The target is an N6-adenine methyltransferase from Spirotrichea, or possibly one domain of that protein.

Target sequence: MIKQNNFIENSVSVGEGEDNNSIMPDNFRERRDLEQYFFTKNTIEHLLSSFTMAVPNPEDLEKKLCLICAPTLAKAFHERLGLKITILDIDERFKELPGFKYFDLQAPIPFENEFEYILFDPPFFYITLDQMSKAIQVVANGKKDIKLMMSFMIRDEAQVKQSFKMFNLERTQYQLEYATVKPNRWENYGLYANVDLPMIKRMKKKGGSKW

Starting binder sequence: MSEKEEREMAERIAKRINKAYKQGKSEERLKDMFYYNAGSKEELKIIIEIMEKKGYDEKLIKIGKEVLKEE

A model of the two together, with the target as the first chain:
């Protein structure tokens, strides 16, 4: 039987997962010229839980966590938990977020901070990985042990590891979900990290051997 | 977002993809850019129309139309 989900445009995104929508209202459109894609509600919930379990003290979390290009996660931290998480973005529609700081990946400006964790949801195509690595290093502000989590296309994993080699990134098991991307394409993205978090673990290296 | 704003965004996307094409990016990379930067079948049609009106290379336009067929 062909279910409505396959032939009703809005039903595919709504009918299979109310949690597959973003937290933003329908009339708040993603800026495709920024390659902006908002997380699903399910991904927001997972990331909120992972960070709050990793840094349980709320004042510590506010000080230690920087979100880059992930403004809906910052919005969720504020609306659900009352937290003012720093969020770096070029999209000034989010300037009302209490932790908002304008930041251009292509013209990064250093600033004093106490960050220990960065979650980075970058554009995949219009800014090079080398440019973005330099921008993340500016935000790290000389910290050698910054904990970085970063989404990217799995197909480009070798290039991610090369451009971000100083961060020692490895692919995690966690599957990010983007609200306006068809669910069958979510497998194309990975979350890369140099740290394990509750519910987000780096995959073991195989070293060339198989089972 | 108004129709004028949607078209201006489509023009920026078209120019970006054309720049990538001129830089020698692979057909696979260009298809990803068409798919992920367009966001919908209707937006992709507008981007392709802009490329045709601007006289972009037919090889690039063909790649965009292949993505449109797959959507």
């Amino acid at each position: 039987m062909i279910k409505q989900n396959n032939f009703i445009e809005n039903s595919v995104s709504v009918g299979e997962g109310e949690d597959n929508n973003s937290i933003m209202p329908d009339n708040f459109r993603e800026r495709r010229d920024l390659e902006q894609y908002f997380f699903t509600k399910n991904t927001i919930e997972h990331l909120l839980s992972s960070f709050t379990m990793a840094v349980p003290n709320p004042e510590d979390l506010e000080k230690k966590l920087c979100l880059i290009c992930a403004p809906t996660l910052a919005k969720a931290f504020h609306e659900r938990l009352g937290l003012k998480i720093t969020i770096l973005d070029i999209d000034e529609r989010f300037k009302e977020l209490p932790g908002f700081k304008y930041f251009d990946l292509q013209a990064p400006i250093p600033f004093e901070n106490e960050f220990e964790y960065i979650l980075f949801d970058p554009p995949f195509f219009y800014i090079t990985l080398d440019q973005m690595s330099k921008a993340i290093q500016v935000v790290a502000n000389g910290k050698k042990d910054i904990k970085l989590m970063m989404s990217f296309m799995i197909r480009d994993e070798a290039q991610v590891k090369q451009s971000f080699k100083m961060f020692n990134l490895e692919r995690t098991q966690y599957q990010l979900e983007y609200a306006t991307v068809k669910p069958n394409r979510w497998e194309n993205y990975g979350l890369y990290a140099n740290v394990d978090l509750p519910m987000i673990k780096r995959m073991k290296k195989k070293g060339g051997s198989k089972w | 977002m108004s129709e004028k704003e949607e078209r201006e965004m489509a023009e920026r996307i078209a120019k970006r993809i054309n720049k990538a094409y001129k830089q020698g990016k692979s057909e696979e990379r260009l298809k990803d850019m068409f798919y992920y930067n367009a966001g919908s079948k209707e937006e992709l049609k507008i981007i392709i129309e802009i490329m045709e009106k601007k006289g972009y290379d037919e090889k690039l336009i063909k790649i965009g139309k292949e993505v449109l067929k797959e959507e």

All structures and effects on binding described here are computed predictions rather than measurements.

The first round combines R16A, Y35A and G39E. In the starting binder, R16 hydrogen-bonds to the backbone of target D33 and rests on target Y126, Y35 lies against target R185, and the loop residue G39 only grazes target R32. From what the model says, the combination likely enhances binding, and it becomes the best design so far. The binder shifts, and both alanines make little or no contact, while E39 forms salt bridges with target R29 and R32. An acid facing these arginines is a plausible source of the gain, although no substitution is tested alone.

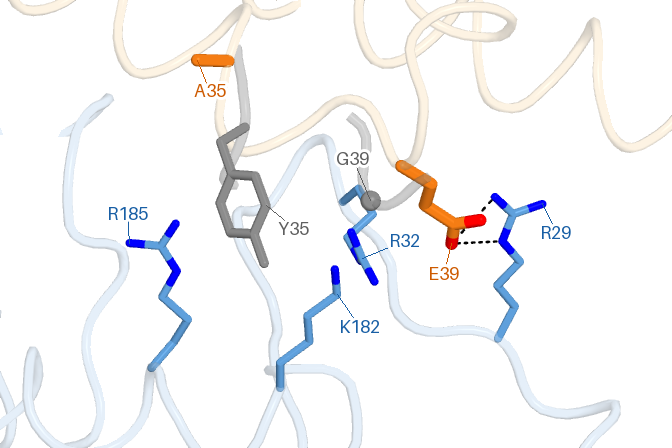
G39E and Y35A near target R29, R32, K182 and R185, with old side chains in gray, new ones in orange and target residues in blue. Only one of the repeated predictions is pictured each time, with dashes for its possible hydrogen bonds; the text follows the consensus of the predictions, so the two can differ.

Next comes N37T, in the binder's second helix, where the asparagine lies against target E35 and hydrogen-bonds to it. With this substitution, affinity will probably decrease, so it is set aside. The pose shifts, and T37 makes a backbone hydrogen bond with target R32 but loses E35. Threonine's short, branched side chain seems a poor stand-in for the amide.

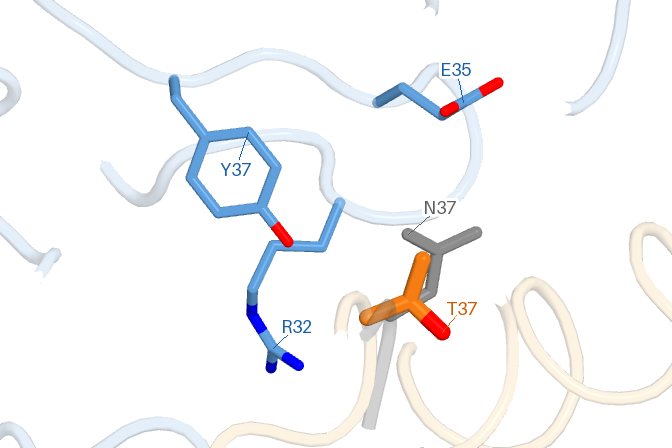
N37T with target R32, E35 and Y37.

D32G removes a side chain from the same helix, one that packs against target F125 and forms a salt bridge with target R155. Carrying it, the binder is predicted to interact more weakly than the best design so far. The glycine scarcely reaches F125, and as the binder moves, its Y36 loses target M153 and its E39 loses target R29. The missing charge pair probably matters, and glycine may also loosen the helix.

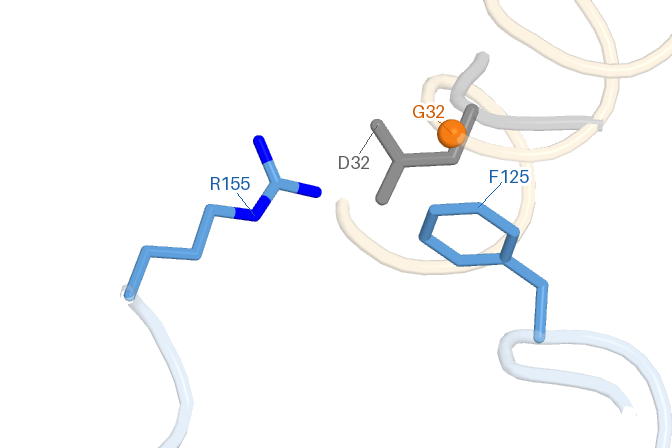
D32G with target F125 and R155.

E43Y alters a residue in the binder's third helix that has no lasting contact with the target. Upon this substitution, the complex is expected to form far less readily, and the variant is dropped. The model cannot place it reliably on the target. The contacts do not explain so large an effect, though a bulky aromatic ring may disturb the binder's own structure or its approach.

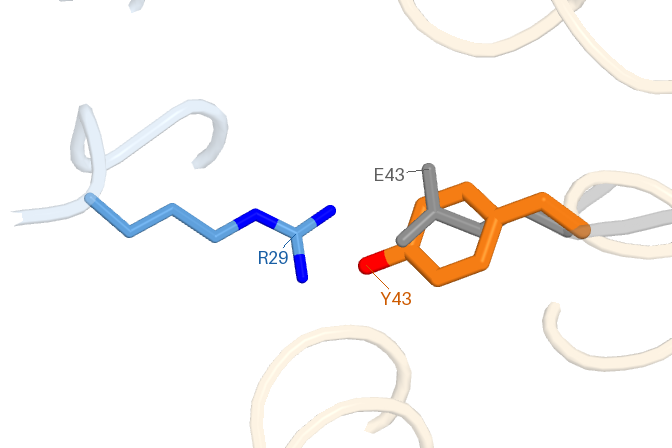
E43Y near target R29, with the variant laid onto the earlier design's pose.

E71L changes the binder's C-terminal residue, which in the current pose makes no steady contact. With leucine there, the modelled complex seems more tightly bound, and the substitution is kept. L71 settles against target F7, while elsewhere binder K25 gains contact with target T128 and binder R29 loses it with F125. The likely benefit is that a nonpolar side chain can cover an aromatic surface that glutamate left unused.

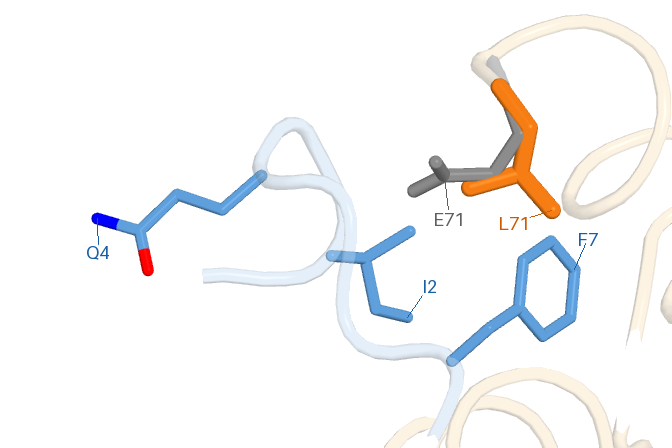
E71L with target I2, Q4 and F7, the old binder laid onto the new pose.

The next round pairs D32T with E39Q. Binder D32 engages target F125 and R155, and binder E39 pairs with target R29 and R32. According to the model, the pair likely diminishes binding greatly, and neither is retained. No dependable pose emerges. Both substitutions neutralize an acid that faces arginine, which suggests a loss of charge complementarity, but their shares cannot be separated.

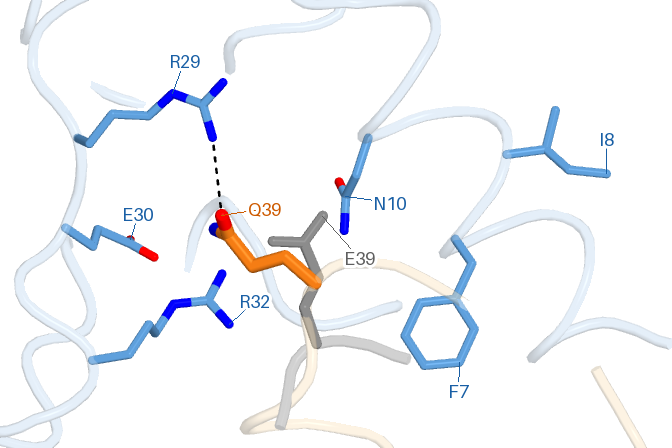
E39Q with target F7, I8, N10, R29, E30 and R32.

K25V falls in the loop before the binder's second helix, where the lysine hydrogen-bonds to the backbone of target Y126 and lies on T128. With valine in its place, affinity will probably increase, making this the best design so far. V25 itself only brushes target F125 and Y126. However, binder Q23 gains a hydrogen bond to target Q106, and binder R29 now packs on F125 and forms a salt bridge with target D156. The gain may therefore be indirect, with an uncharged residue beside this aromatic patch letting its neighbors settle.

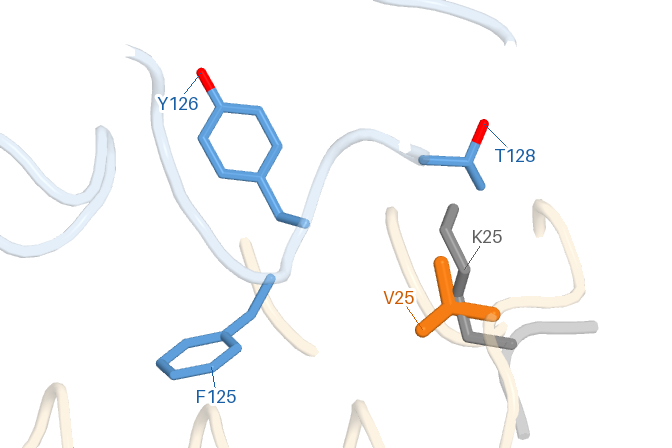
K25V with target F125, Y126 and T128.

D32G and N37T are then tried together. At this stage binder D32 still holds target F125 and R155, while N37 hydrogen-bonds to target E35 and Y37 and has a backbone hydrogen bond with target R32. Carrying both, the binder is predicted to interact far more weakly than the best design so far. G32 hardly touches F125, and T37 keeps only the backbone bond. New hydrogen bonds from binder R29 to the backbone of target F124 and F125 apparently cannot compensate. Each substitution was unfavorable alone in an earlier design, and their costs seem to accumulate.

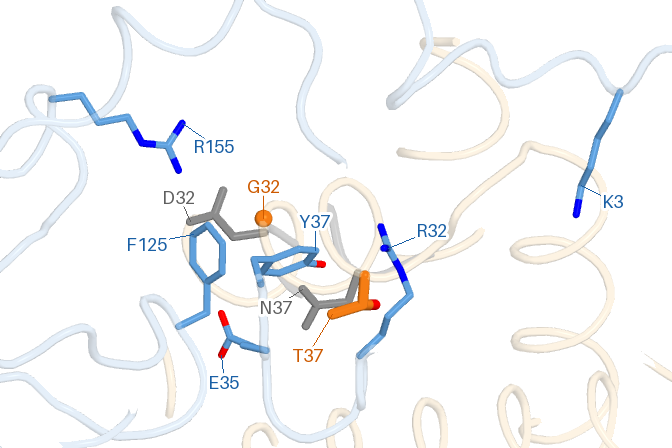
N37T and D32G with target K3, R32, E35, Y37, F125 and R155.

N37Q lengthens by one carbon the binder side chain that hydrogen-bonds to target E35 and Y37. Upon this substitution, the complex is expected to form less readily, so asparagine stays. Q37 retains the backbone bond with target R32 and still rests on E35, but the hydrogen bonds to E35 and Y37 disappear, as does the one between binder Q23 and target Q106. Taken with the threonine result, this suggests that the site needs an amide at just asparagine's reach.

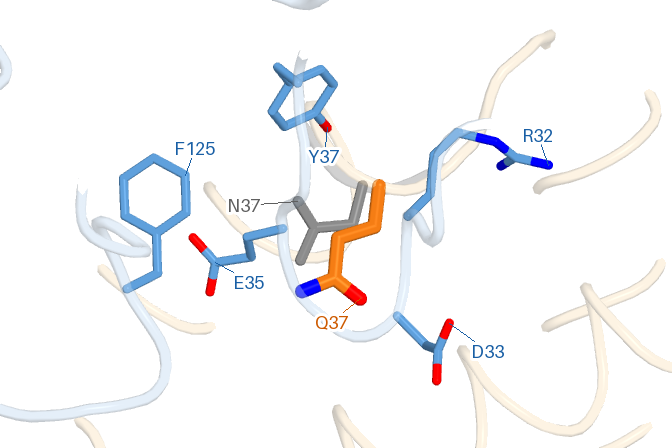
N37Q with target R32, D33, E35, Y37 and F125.

Y36F removes the hydroxyl from a second-helix tyrosine that sits against target N6, F125 and M153 and has a backbone hydrogen bond with target Y37. With phenylalanine, the modelled complex seems about as tightly bound, and the best design so far is unchanged. F36 packs against the same residues, although the backbone bond is no longer seen. The ring, rather than its hydroxyl, appears to do the work.

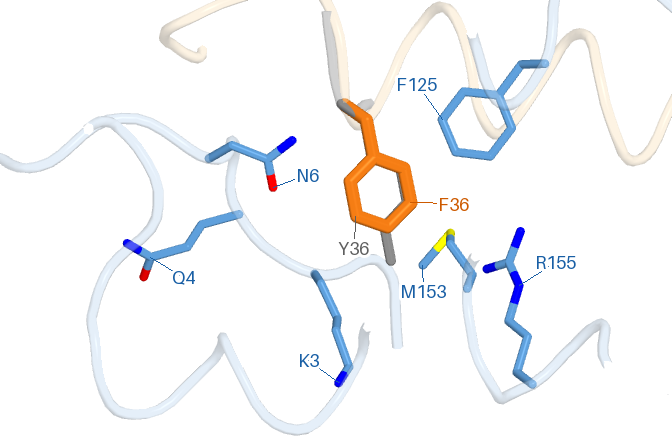
Y36F with target K3, Q4, N6, F125, M153 and R155.

V25M and A38P alter two binder loop residues with only glancing contacts, V25 with target F125 and Y126, and A38 with target R32. From what the model says, they likely enhance binding, and both are carried forward. M25 extends over target Y126 and T128, and P38 meets target F7. Methionine offers reach without lysine's charge, while proline adds nonpolar surface and may stiffen its loop. Either or both could account for the improvement.

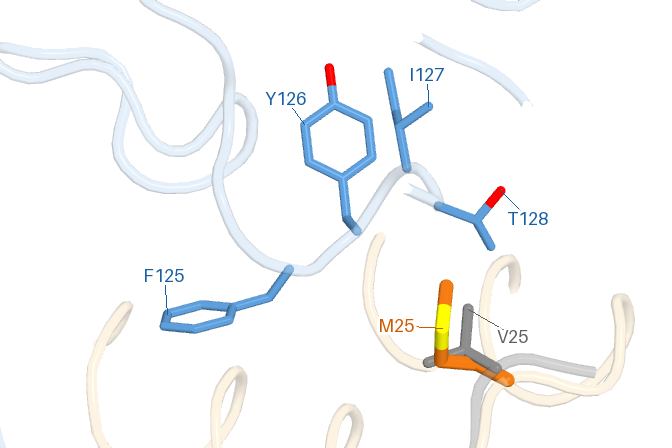
V25M with target F125, Y126, I127 and T128.

R29H replaces a second-helix arginine that lies on target F125 and pairs with target D156, despite the like charge of target R155 nearby. With histidine here, affinity will probably decrease, and the arginine is retained. H29 still packs on F125, but the salt bridge is gone. Histidine is shorter and mostly neutral, and losing the attraction to D156 seems to outweigh any relief from repulsion by R155.

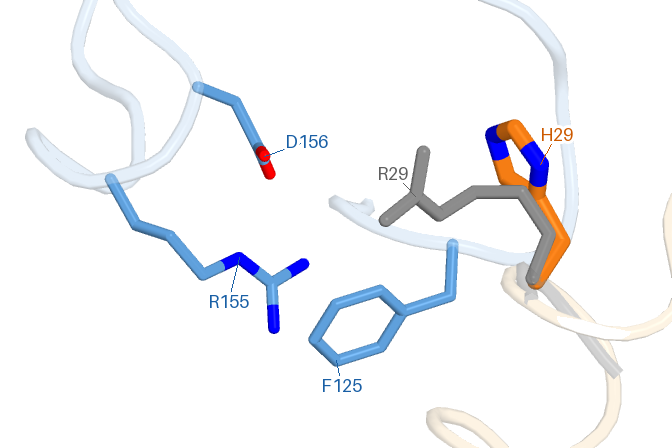
R29H with target F125, R155 and D156.

Another round joins D32R to N37T, changing the binder residues that form the salt bridge to target R155 and the hydrogen bond to target E35. Carrying this pair, the binder is predicted to interact far more weakly than the best design so far. The model finds no trustworthy arrangement of the complex. Arginine at position 32 would set a positive charge against R155, probably compounding the cost already seen for threonine at position 37.

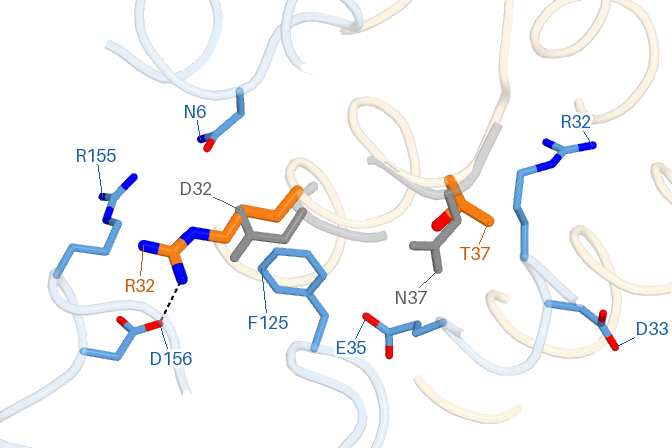
D32R and N37T with target N6, R32, D33, E35, F125, R155 and D156.

E6Q and E43Q neutralize glutamates in the binder's first and third helices, neither now in steady contact with the target. Upon these substitutions, the complex is expected to form about as readily, and they are not adopted. Neither glutamine engages the target, and binder E39 loses its salt bridge with target R32 at no evident cost. This tolerance suggests that the earlier E43Y result owed more to the tyrosine than to the loss of charge.

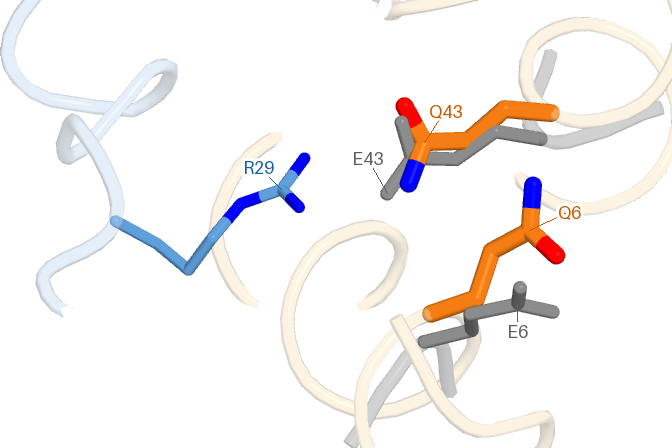
E43Q and E6Q, with target R29 drawn.

R29M, K31Q and E39N are made together. Binder R29 contacts target F125 and D156, K31 rests on target I2, and E39 pairs with target R29 and R32. With all three substitutions, the modelled complex seems much more loosely bound, and the variant is discarded. M29 and Q31 preserve the packing on F125 and I2, and N39 packs on and hydrogen-bonds to target R32, but the salt bridges at positions 29 and 39 vanish. Packing alone apparently cannot replace them, though no single substitution can be blamed.

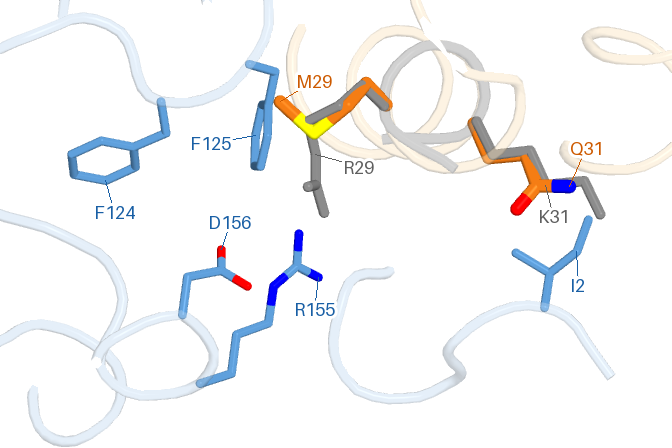
R29M and K31Q with target I2, F124, F125, R155 and D156.

R12E, R29Q and E39Y form the next set. In the binder's first helix, R12 lies against target D33 and the like-charged target R31, while binder R29 and E39 make their salt bridges to target D156 and the target arginines. According to the model, the set likely diminishes binding sharply, and it is not kept. The binder's position becomes uncertain, so new contacts cannot be assigned. Those salt bridges can no longer form, and E12 might be repelled by D33, but the individual effects are unknown.

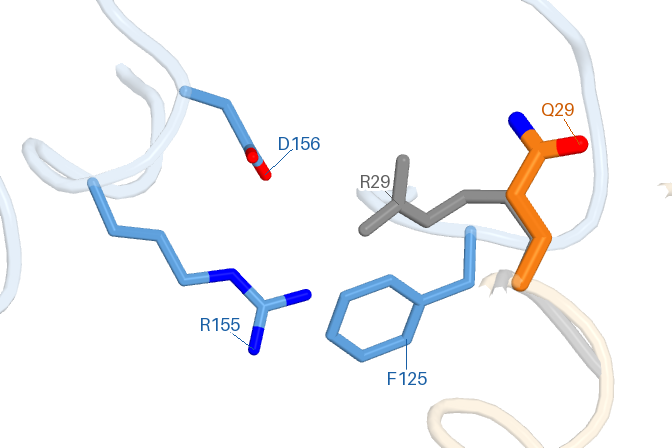
R29Q near target F125, R155 and D156, with the variant laid onto the earlier design's pose.

R12K is paired with Y36D. Binder R12 rests on target R31 and D33, and the ring of Y36 on target N6, F125 and M153. With these substitutions, affinity will probably fall steeply, so the best design so far stands. K12 remains on D33 but no longer packs on R31. D36 keeps the backbone bond with target Y37 and touches F125, yet loses N6 and M153. Since phenylalanine was tolerated, placing a small charged group in this largely nonpolar site is the likelier cause, although R12K may contribute.

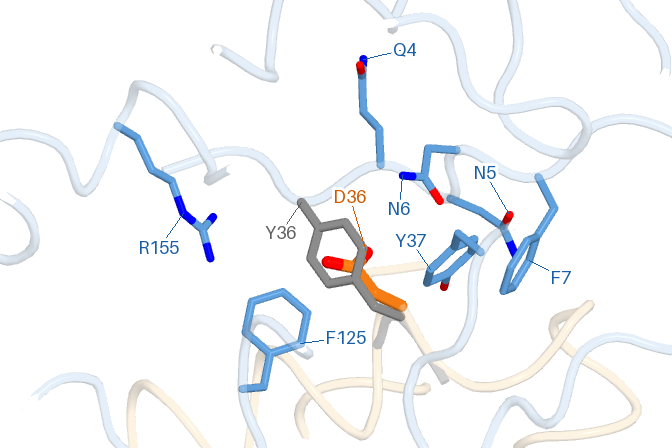
Y36D with target Q4, N5, N6, F7, Y37, F125 and R155.

The best design overall carries R16A, K25M (reached by way of valine), Y35A, A38P, G39E and E71L. It is predicted to bind far better than the starting design, and its interface is modelled with confidence.

Final binder sequence: MSEKEEREMAERIAKAINKAYKQGMSEERLKDMFAYNPESKEELKIIIEIMEKKGYDEKLIKIGKEVLKEL

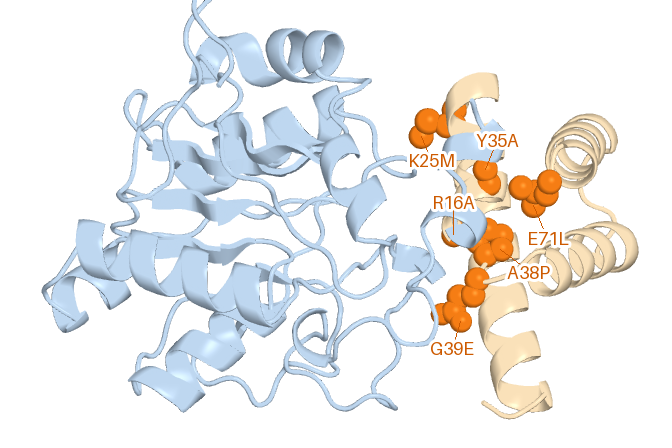
The whole final complex, with the target in pale blue, the binder in pale orange and side chains that differ from the start as orange spheres.

The predictions favor a binder that surrounds target F125 with packing and matches the charges beside it. That means an aromatic ring at binder position 36, either tyrosine or phenylalanine, aspartate at 32 for target R155, and arginine at 29 for target D156. Asparagine at 37 suits target E35 better than threonine or glutamine. Glutamate at 39, facing target R29 and R32, also appears favorable, though it is only ever changed in combination. Nonpolar side chains are favored at the edges, with leucine at 71 and perhaps proline at 38 against target F7, and valine or methionine at 25 near target Y126. Binder M9, R12 and I13 complete the interface along target R31 to D33, but none is tested alone. The predictions argue against removing or reversing the paired charges, replacing the ring at 36 with an acid, or putting tyrosine at 43, even though that position makes no steady contact.